# Side-chain substitutions in a minibinder against an Iodobacter peptidylprolyl isomerase

The target was a peptidylprolyl isomerase from Iodobacter, or possibly one domain of it. Enzymes of this class catalyse the cis–trans isomerisation of peptide bonds preceding proline.

Target sequence: MKILSFLLSLFILASCASTDTRPKQYLVSHIMCTTEQEANQALLRVQAAEPFEDVAKAMSTDPGTKNKGGRIAQWSAADAFSANFANEVKQLNIGQISAKPVKTEFGWHIVRVDAIQ

The starting design was a helical minibinder of 73 residues.

Starting sequence: MLSRDEFYRLLRRIFPDIEESMMDRYWRVYEEAEEEGLDLEEALERAFAAQTPNKESQREYFEKMMRLIEEEQ

The site comprised a pocket lined by target H30, F81, F85, F106 and H109, a neighbouring loop carrying P63, G64 and N67, and a largely polar edge running from Q74 to A80. Binder P53 and N54 sat at the pocket, F15 and I18 lay against the loop, and the beginning of helix 4 met the edge.

All structures and binding outcomes described here were estimated computationally, and none was measured. Each design was made from the best one so far, termed the baseline, and compared with it.

## 1. I69V

Binder I69, in helix 4, had no steady contact with the target. Variant I69V showed a predicted gain in affinity and became the baseline. The valine, shorter by a methylene group, made no steady contact either, so the interface did not explain the gain.

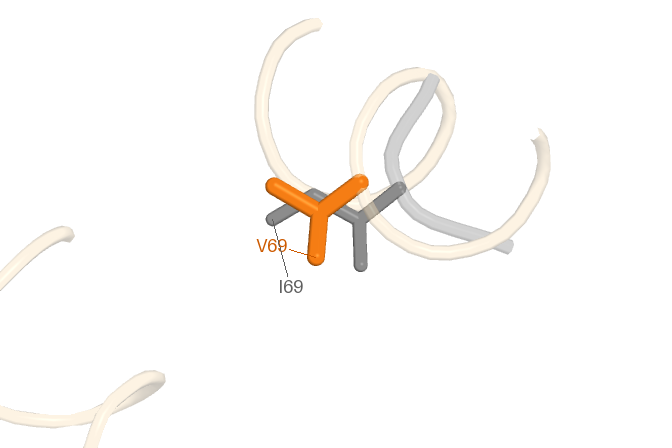
Close-up of I69V, with no target residue near enough to draw; throughout the close-ups, old side chains are gray, new ones orange and target residues blue. Here and below, any dashes link polar atoms that lie close in one sampled model; only those that persist from model to model count as bonds in the text.

## 2. S21R and Q51N

Binder S21, in helix 2, had no steady target contact, while Q51, in helix 3, grazed target M32 and F106. The model suggested that S21R with Q51N left affinity much higher than before, and both were carried forward.

R21 formed no steady contact, and N51 only brushed F106. Elsewhere, binder Y26 came to rest on target P63, R25 lost its hydrogen bond to the F106 backbone, and P53 lost its backbone hydrogen bond with S82 and its packing against F85. The binder may have settled more favourably against the P63 loop, but neither substitution could be credited alone.

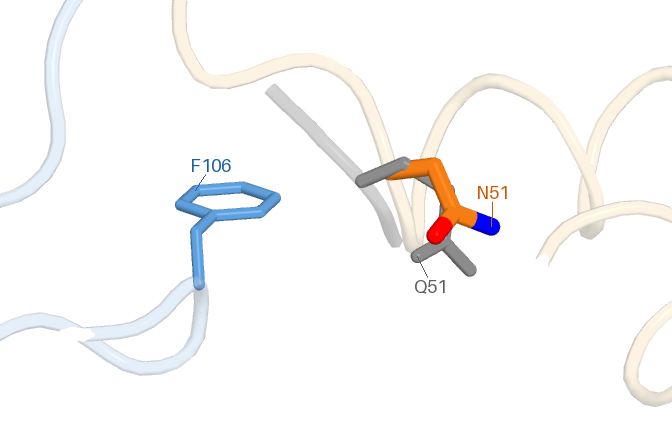
Close-up of Q51N with target F106.

## 3. F15M and E60Q

Binder F15, in a loop, lay against target P63 and G64, and E60, in helix 4, hydrogen-bonded to target Q74. Predicted affinity diminished relative to the baseline.

M15 still covered P63 and G64, while Q60 rested on Q74 without the hydrogen bond. New contacts from binder D17 to target N67 and from binder Y61 to the G64 backbone did not compensate. Losing either the flat ring or the charged acceptor could have been responsible.

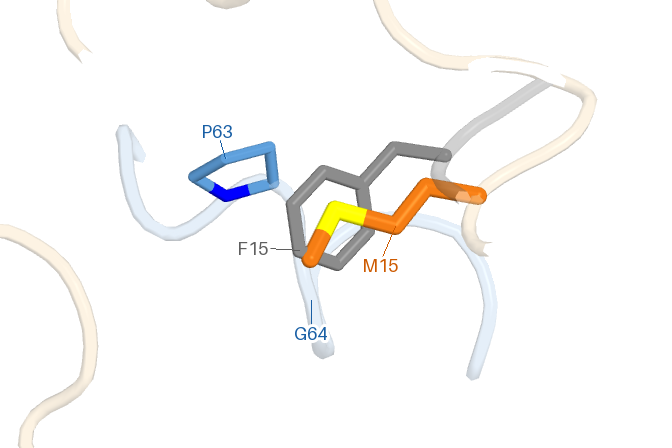
Close-up of F15M with target P63 and G64.

## 4. F15M and N54I

Binder F15 covered target P63 and G64, while the loop residue N54 packed against target I72 and F81 and hydrogen-bonded to S76. This variant showed a large predicted loss in affinity, and no reliable binding pose emerged.

Isoleucine cannot hydrogen-bond through its side chain, and its β-branch may have fitted the loop poorly. Since F15M had been compatible with a pose in design 3, suspicion fell on N54I or on the combination.

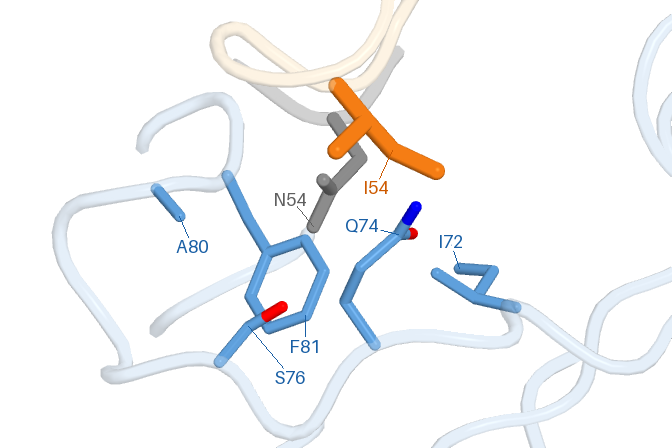
Close-up of N54I with target I72, Q74, S76, A80 and F81.

## 5. F15L, D17E and N51H

In the baseline, binder F15 sat on target P63 and G64, D17 lightly touched N67, and N51 grazed F106. The model suggested that these substitutions left affinity far lower than before, and it could not place the binder with confidence.

Leucine preserved hydrophobicity but lacked a flat face, while the other changes enlarged peripheral side chains. Their contributions could not be separated.

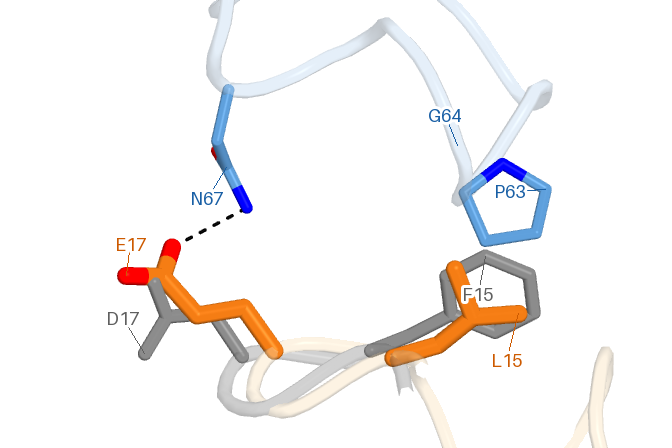
Close-up of F15L and D17E with target P63, G64 and N67.

## 6. F15E

This design changed only binder F15, whose ring lay over target P63 and G64. Predicted affinity fell sharply against the baseline, with no dependable pose.

A proline ring and an adjacent glycine present a shallow, largely nonpolar surface. A carboxylate there would probably shed water without finding a charged partner, as well as forfeiting the packing of the phenyl ring.

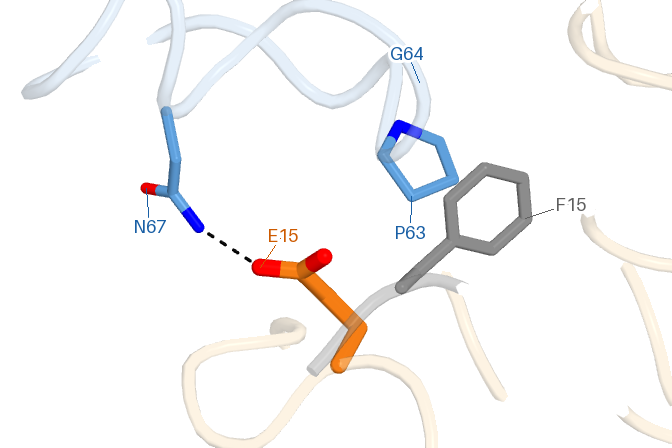
Close-up of F15E with target P63, G64 and N67.

## 7. F15V

Valine replaced binder F15 at its contact with target P63 and G64. Variant F15V gave a large computed loss in affinity, and its position on the target was uncertain.

Hydrophobicity alone therefore appeared insufficient. The short, branched side chain probably could not cover the surface that phenylalanine reached.

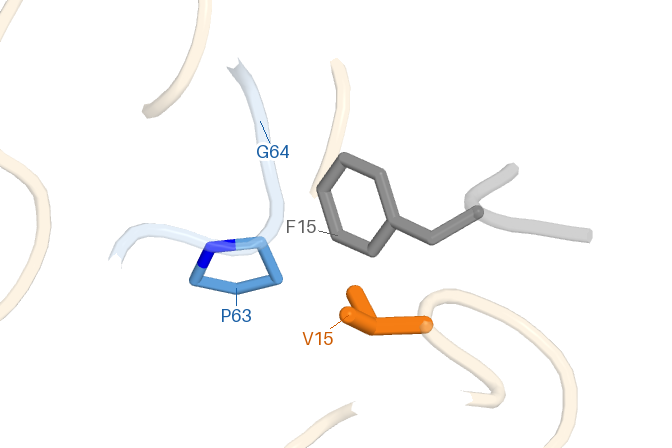
Close-up of F15V with target P63 and G64.

## 8. F15T, K55H and E60Q

Binder F15 rested on target P63 and G64, and E60 hydrogen-bonded to Q74. K55, at the start of helix 4, hydrogen-bonded to the target D79 backbone and engaged A80 through packing and a backbone-to-backbone hydrogen bond. The model put affinity far below the baseline and offered no trustworthy pose.

Threonine resembles valine in shape, so F15T might have sufficed to cause the loss. The effects of K55H and E60Q remained unresolved.

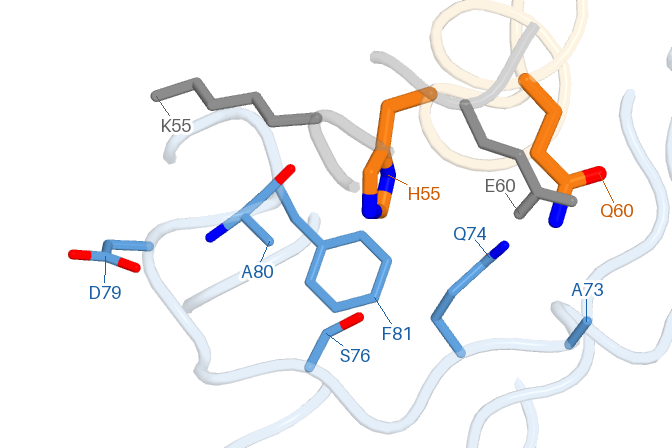
Close-up of K55H and E60Q, laid onto the earlier design's pose, with target Q74, S76, D79 and A80.

## 9. D24E

Binder D24, in helix 2, had no steady target contact. Predicted affinity was essentially retained with D24E, and the baseline was kept. The glutamate also stayed clear of the target, consistent with a small effect from lengthening a side chain of unchanged charge outside the interface.

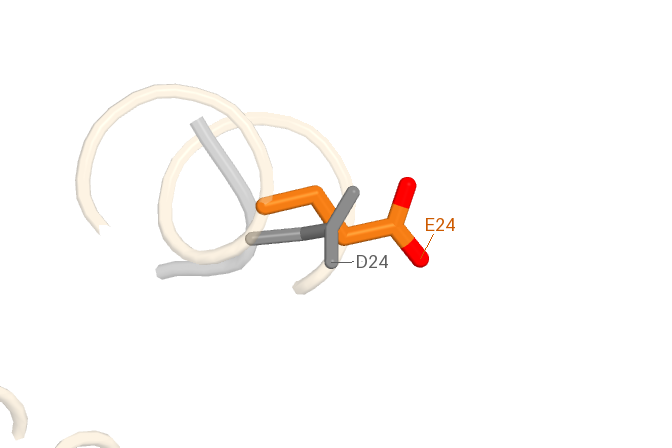
Close-up of D24E, with no target residue near enough to draw.

## 10. A49L and E56R

Binder A49, in helix 3, grazed target F106, and E56, in helix 4, lay against target Q74. The pair produced a large predicted loss in affinity.

L49 gained no real packing on F106. R56 kept the Q74 contact and hydrogen-bonded to the target W75 backbone, and binder R25 regained its bond to the F106 backbone. These contacts did not explain the loss, which may have reflected added bulk or the reversed charge.

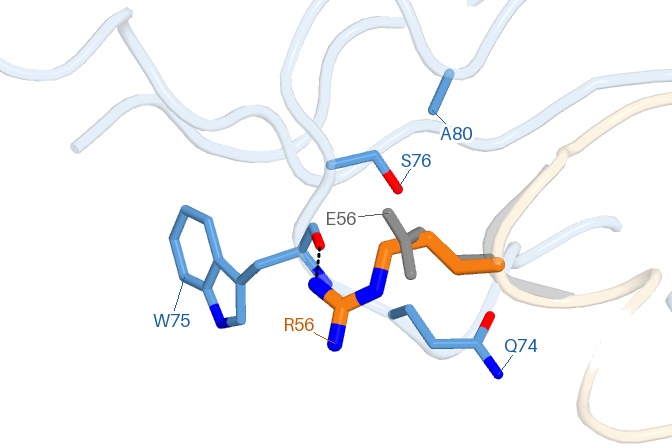
Close-up of E56R with target Q74, W75, S76 and A80.

## 11. A50L and E56R

Binder A50, also in helix 3, made only glancing contact with target F106, while E56 rested on Q74. The model suggested that affinity was lower than before.

L50 remained at the margin of F106, and R56 again reached Q74 and the W75 backbone. E56R was common to this loss and the previous one, although never tested alone. The difference in severity hinted that leucine was less well tolerated at position 49 than at 50.

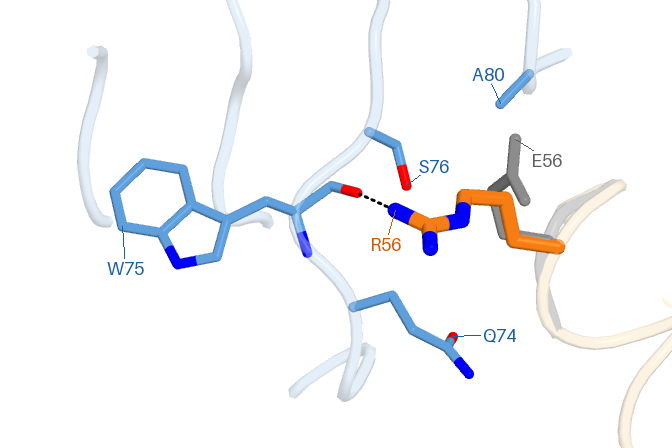
Close-up of E56R with target Q74, W75, S76 and A80.

## 12. E34A

Binder E34, in helix 2, made no lasting contact with the target. Computed affinity stayed near that of the baseline, and E34A was not adopted. The alanine was likewise out of contact, and removing this charge seemed to matter little.

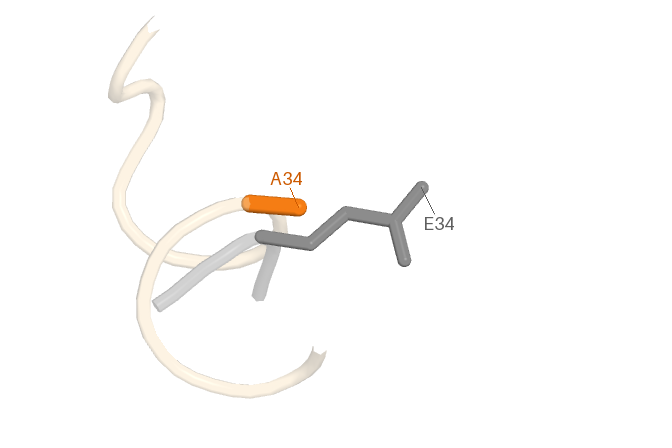
Close-up of E34A, with no target residue near enough to draw.

## 13. F15M and E19D

Binder F15 covered target P63 and G64, and E19, in the same binder loop, just reached target K66. This variant showed a large predicted loss in affinity.

M15 kept the loop contacts and binder D17 packed against target N67, but the shorter D19 no longer reached the target steadily. Flexible methionine may have been a poor substitute for a rigid ring, though the modest contact changes did not account for so large a loss.

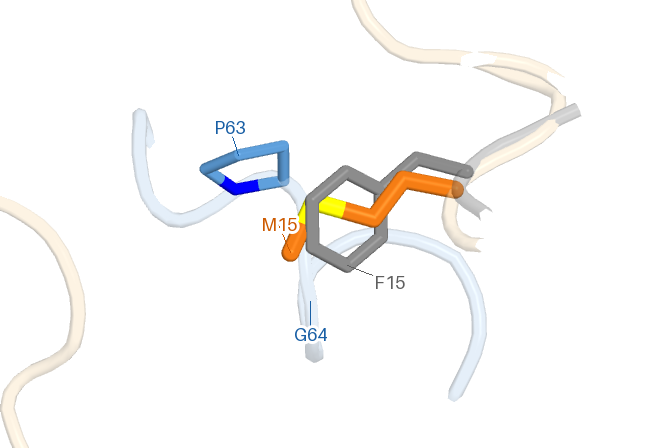
Close-up of F15M with target P63 and G64.

## 14. I18V, P53D and E56Q

Binder I18 lay on target P63, P53 nestled against H30, F106 and H109, and E56 touched Q74. The model suggested that these substitutions lowered affinity.

V18 kept its P63 contact. D53 left the histidines, hydrogen-bonded to the side chain and backbone of target S82, and packed against S82, F85 and F106. Q56 stayed on Q74 and added hydrogen bonds to S76 and the W75 backbone, while binder R25 bonded to the F106 backbone. The richer polar network may not have repaid the cost of placing a charge in an aromatic pocket, but P53D was not isolated.

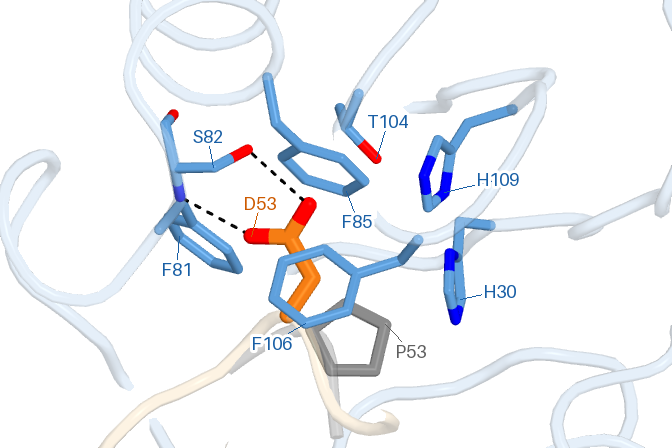
Close-up of P53D with target H30, S82, F85, F106 and H109.

## 15. F15Y, T52P and E56D

Binder F15 lay over target P63 and G64, the loop residue T52 brushed F106, and E56 rested on Q74. Predicted affinity dropped far below the baseline, and no convincing pose was found.

Tyrosine added a hydroxyl to the ring, proline constrained the backbone immediately before P53, and aspartate shortened the reach towards Q74. Any of these might have been disruptive, so the design did not settle whether tyrosine alone would be tolerated.

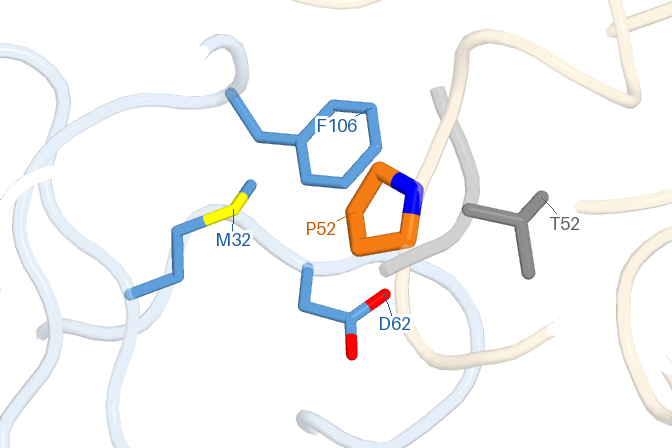
Close-up of T52P with target M32, D62 and F106.

## 16. I18L, N51F and S57V

Binder I18 packed against target P63, N51 grazed F106, and S57, in helix 4, hydrogen-bonded to Q74. The variant gave a large computed loss in affinity and could not be positioned reliably.

Valine removed the hydroxyl available to Q74, phenylalanine added bulk beside the pocket, and leucine altered the shape presented to P63. No single cause could be identified.

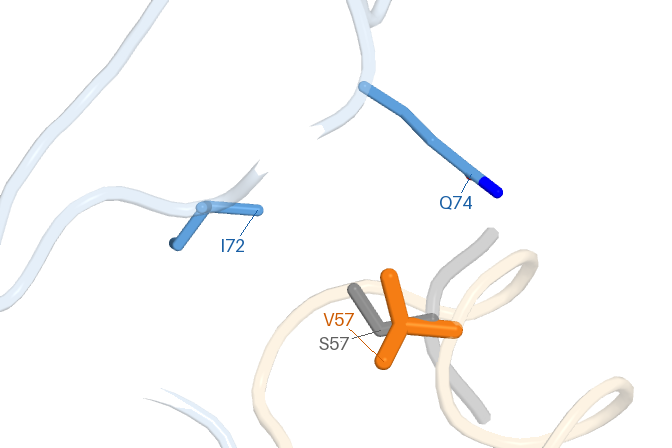
Close-up of S57V with target I72 and Q74.

## 17. P53W

Binder P53 occupied the pocket against target H30, F106 and H109. The model suggested that P53W left affinity far lower than before.

The tryptophan packed against H30, I72, F81, F85 and F106 and hydrogen-bonded to target D62, and binder R25 recovered its bond to the F106 backbone. However, the H109 contact disappeared, and binder N54 lost its packing on I72. The indole probably crowded its neighbour, while the loop lost the rigidity of proline. A preference for proline would also be chemically reasonable in this enzyme.

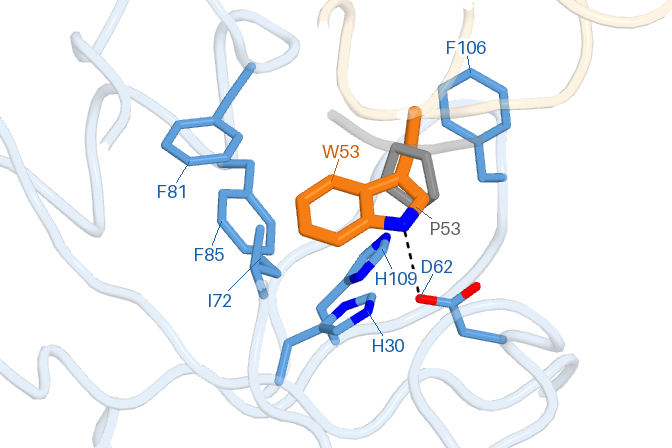
Close-up of P53W with target H30, D62, I72, F81, F85, F106 and H109.

## 18. E19L, V29A and N54H

Binder E19 lightly touched target K66, and V29, in helix 2, had no steady target contact. N54 packed against I72 and F81 and hydrogen-bonded to S76. Predicted affinity improved over the baseline, and all three substitutions were carried forward.

L19 packed against target T61, while A29 remained out of contact. H54 preserved the asparagine's contacts and added packing on Q74, as binder E56 and S57 lost their contacts with that residue. Binder R21 formed a salt bridge with target E38, R25 bonded to the F106 backbone, and P53 gained contact with M32.

Histidine plausibly suited this position by combining a flat packing surface with hydrogen bonding, which the isoleucine of design 4 could not offer. The gain nevertheless belonged to the substitutions jointly.

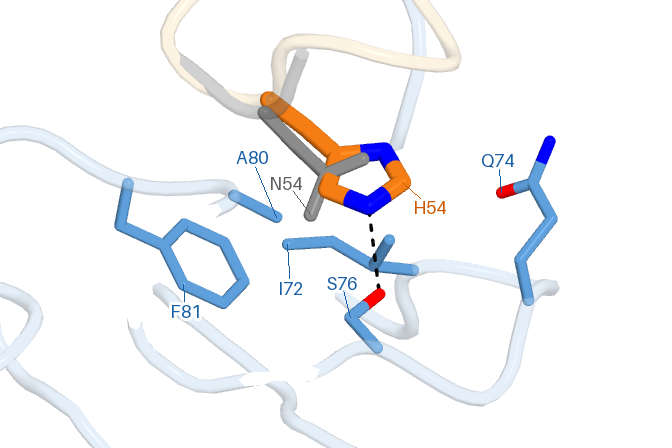
Close-up of N54H with target I72, Q74, S76, A80 and F81.

## 19. R21Y

Binder R21 formed a salt bridge with target E38 in the new baseline. Variant R21Y showed no appreciable change in predicted affinity, so arginine was kept. The tyrosine packed against target T61 instead. Either this contact offset the lost salt bridge, or neither interaction contributed much.

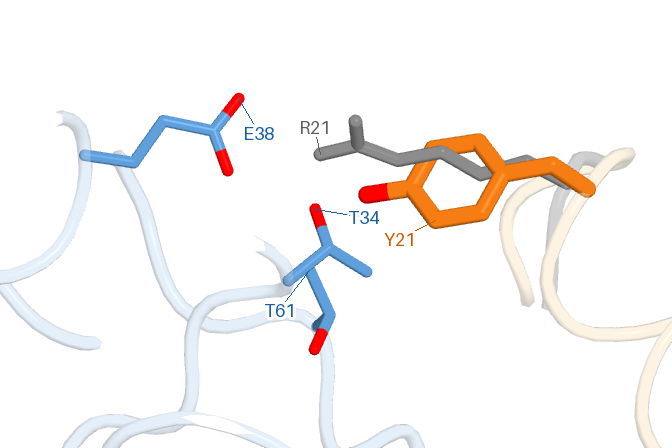
Close-up of R21Y with target T34, E38 and T61.

## The final design and the preferences of the target

Design 18 was the best overall, carrying E19L, S21R, V29A, Q51N, N54H and I69V. Its modelled interface was confident, and its predicted binding was far better than that of the starting design.

Final sequence: MLSRDEFYRLLRRIFPDILERMMDRYWRAYEEAEEEGLDLEEALERAFAANTPHKESQREYFEKMMRLVEEEQ

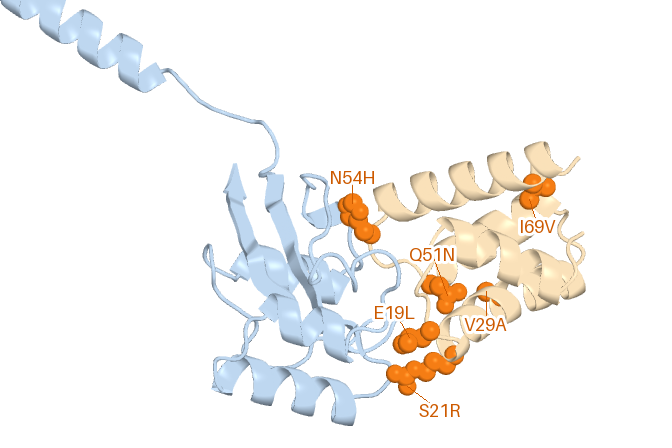
The final complex, with the target in pale blue, the binder in pale orange and side chains that differ from the start as orange spheres.

The predictions favoured phenylalanine at binder position 15, lying over target P63 and G64. Every design that replaced it fared worse, although only glutamate and valine were tested alone. Around it, binder I18 and Y26 packed against P63, Y61 against G64, and L19 and M22 against T61, while D17 hydrogen-bonded to N67. This part of the target appeared to call mainly for nonpolar and aromatic side chains.

In the pocket, the predictions favoured a compact proline at position 53 against target H30, M32, F106 and H109. Position 54 appeared to need a planar, polar side chain, histidine or asparagine, able to pack against I72 and F81 while hydrogen-bonding to S76. Along the edge, the best design retained binder K55 against target D79 and A80, and E60 as a hydrogen-bond partner for Q74. Position 21 accepted arginine or tyrosine, and the substitutions at 24 and 34 made little difference.

The predictions argued against a small or charged residue at position 15 and against tryptophan at 53. Less certainly, because the changes came in combination, they disfavoured aspartate at 53, isoleucine at 54, added bulk at 49 to 51 and replacement of E56. Extra hydrogen bonds repeatedly accompanied weaker predicted binding, and the models favoured preserving the fit at the P63 loop and in the pocket over simply adding contacts.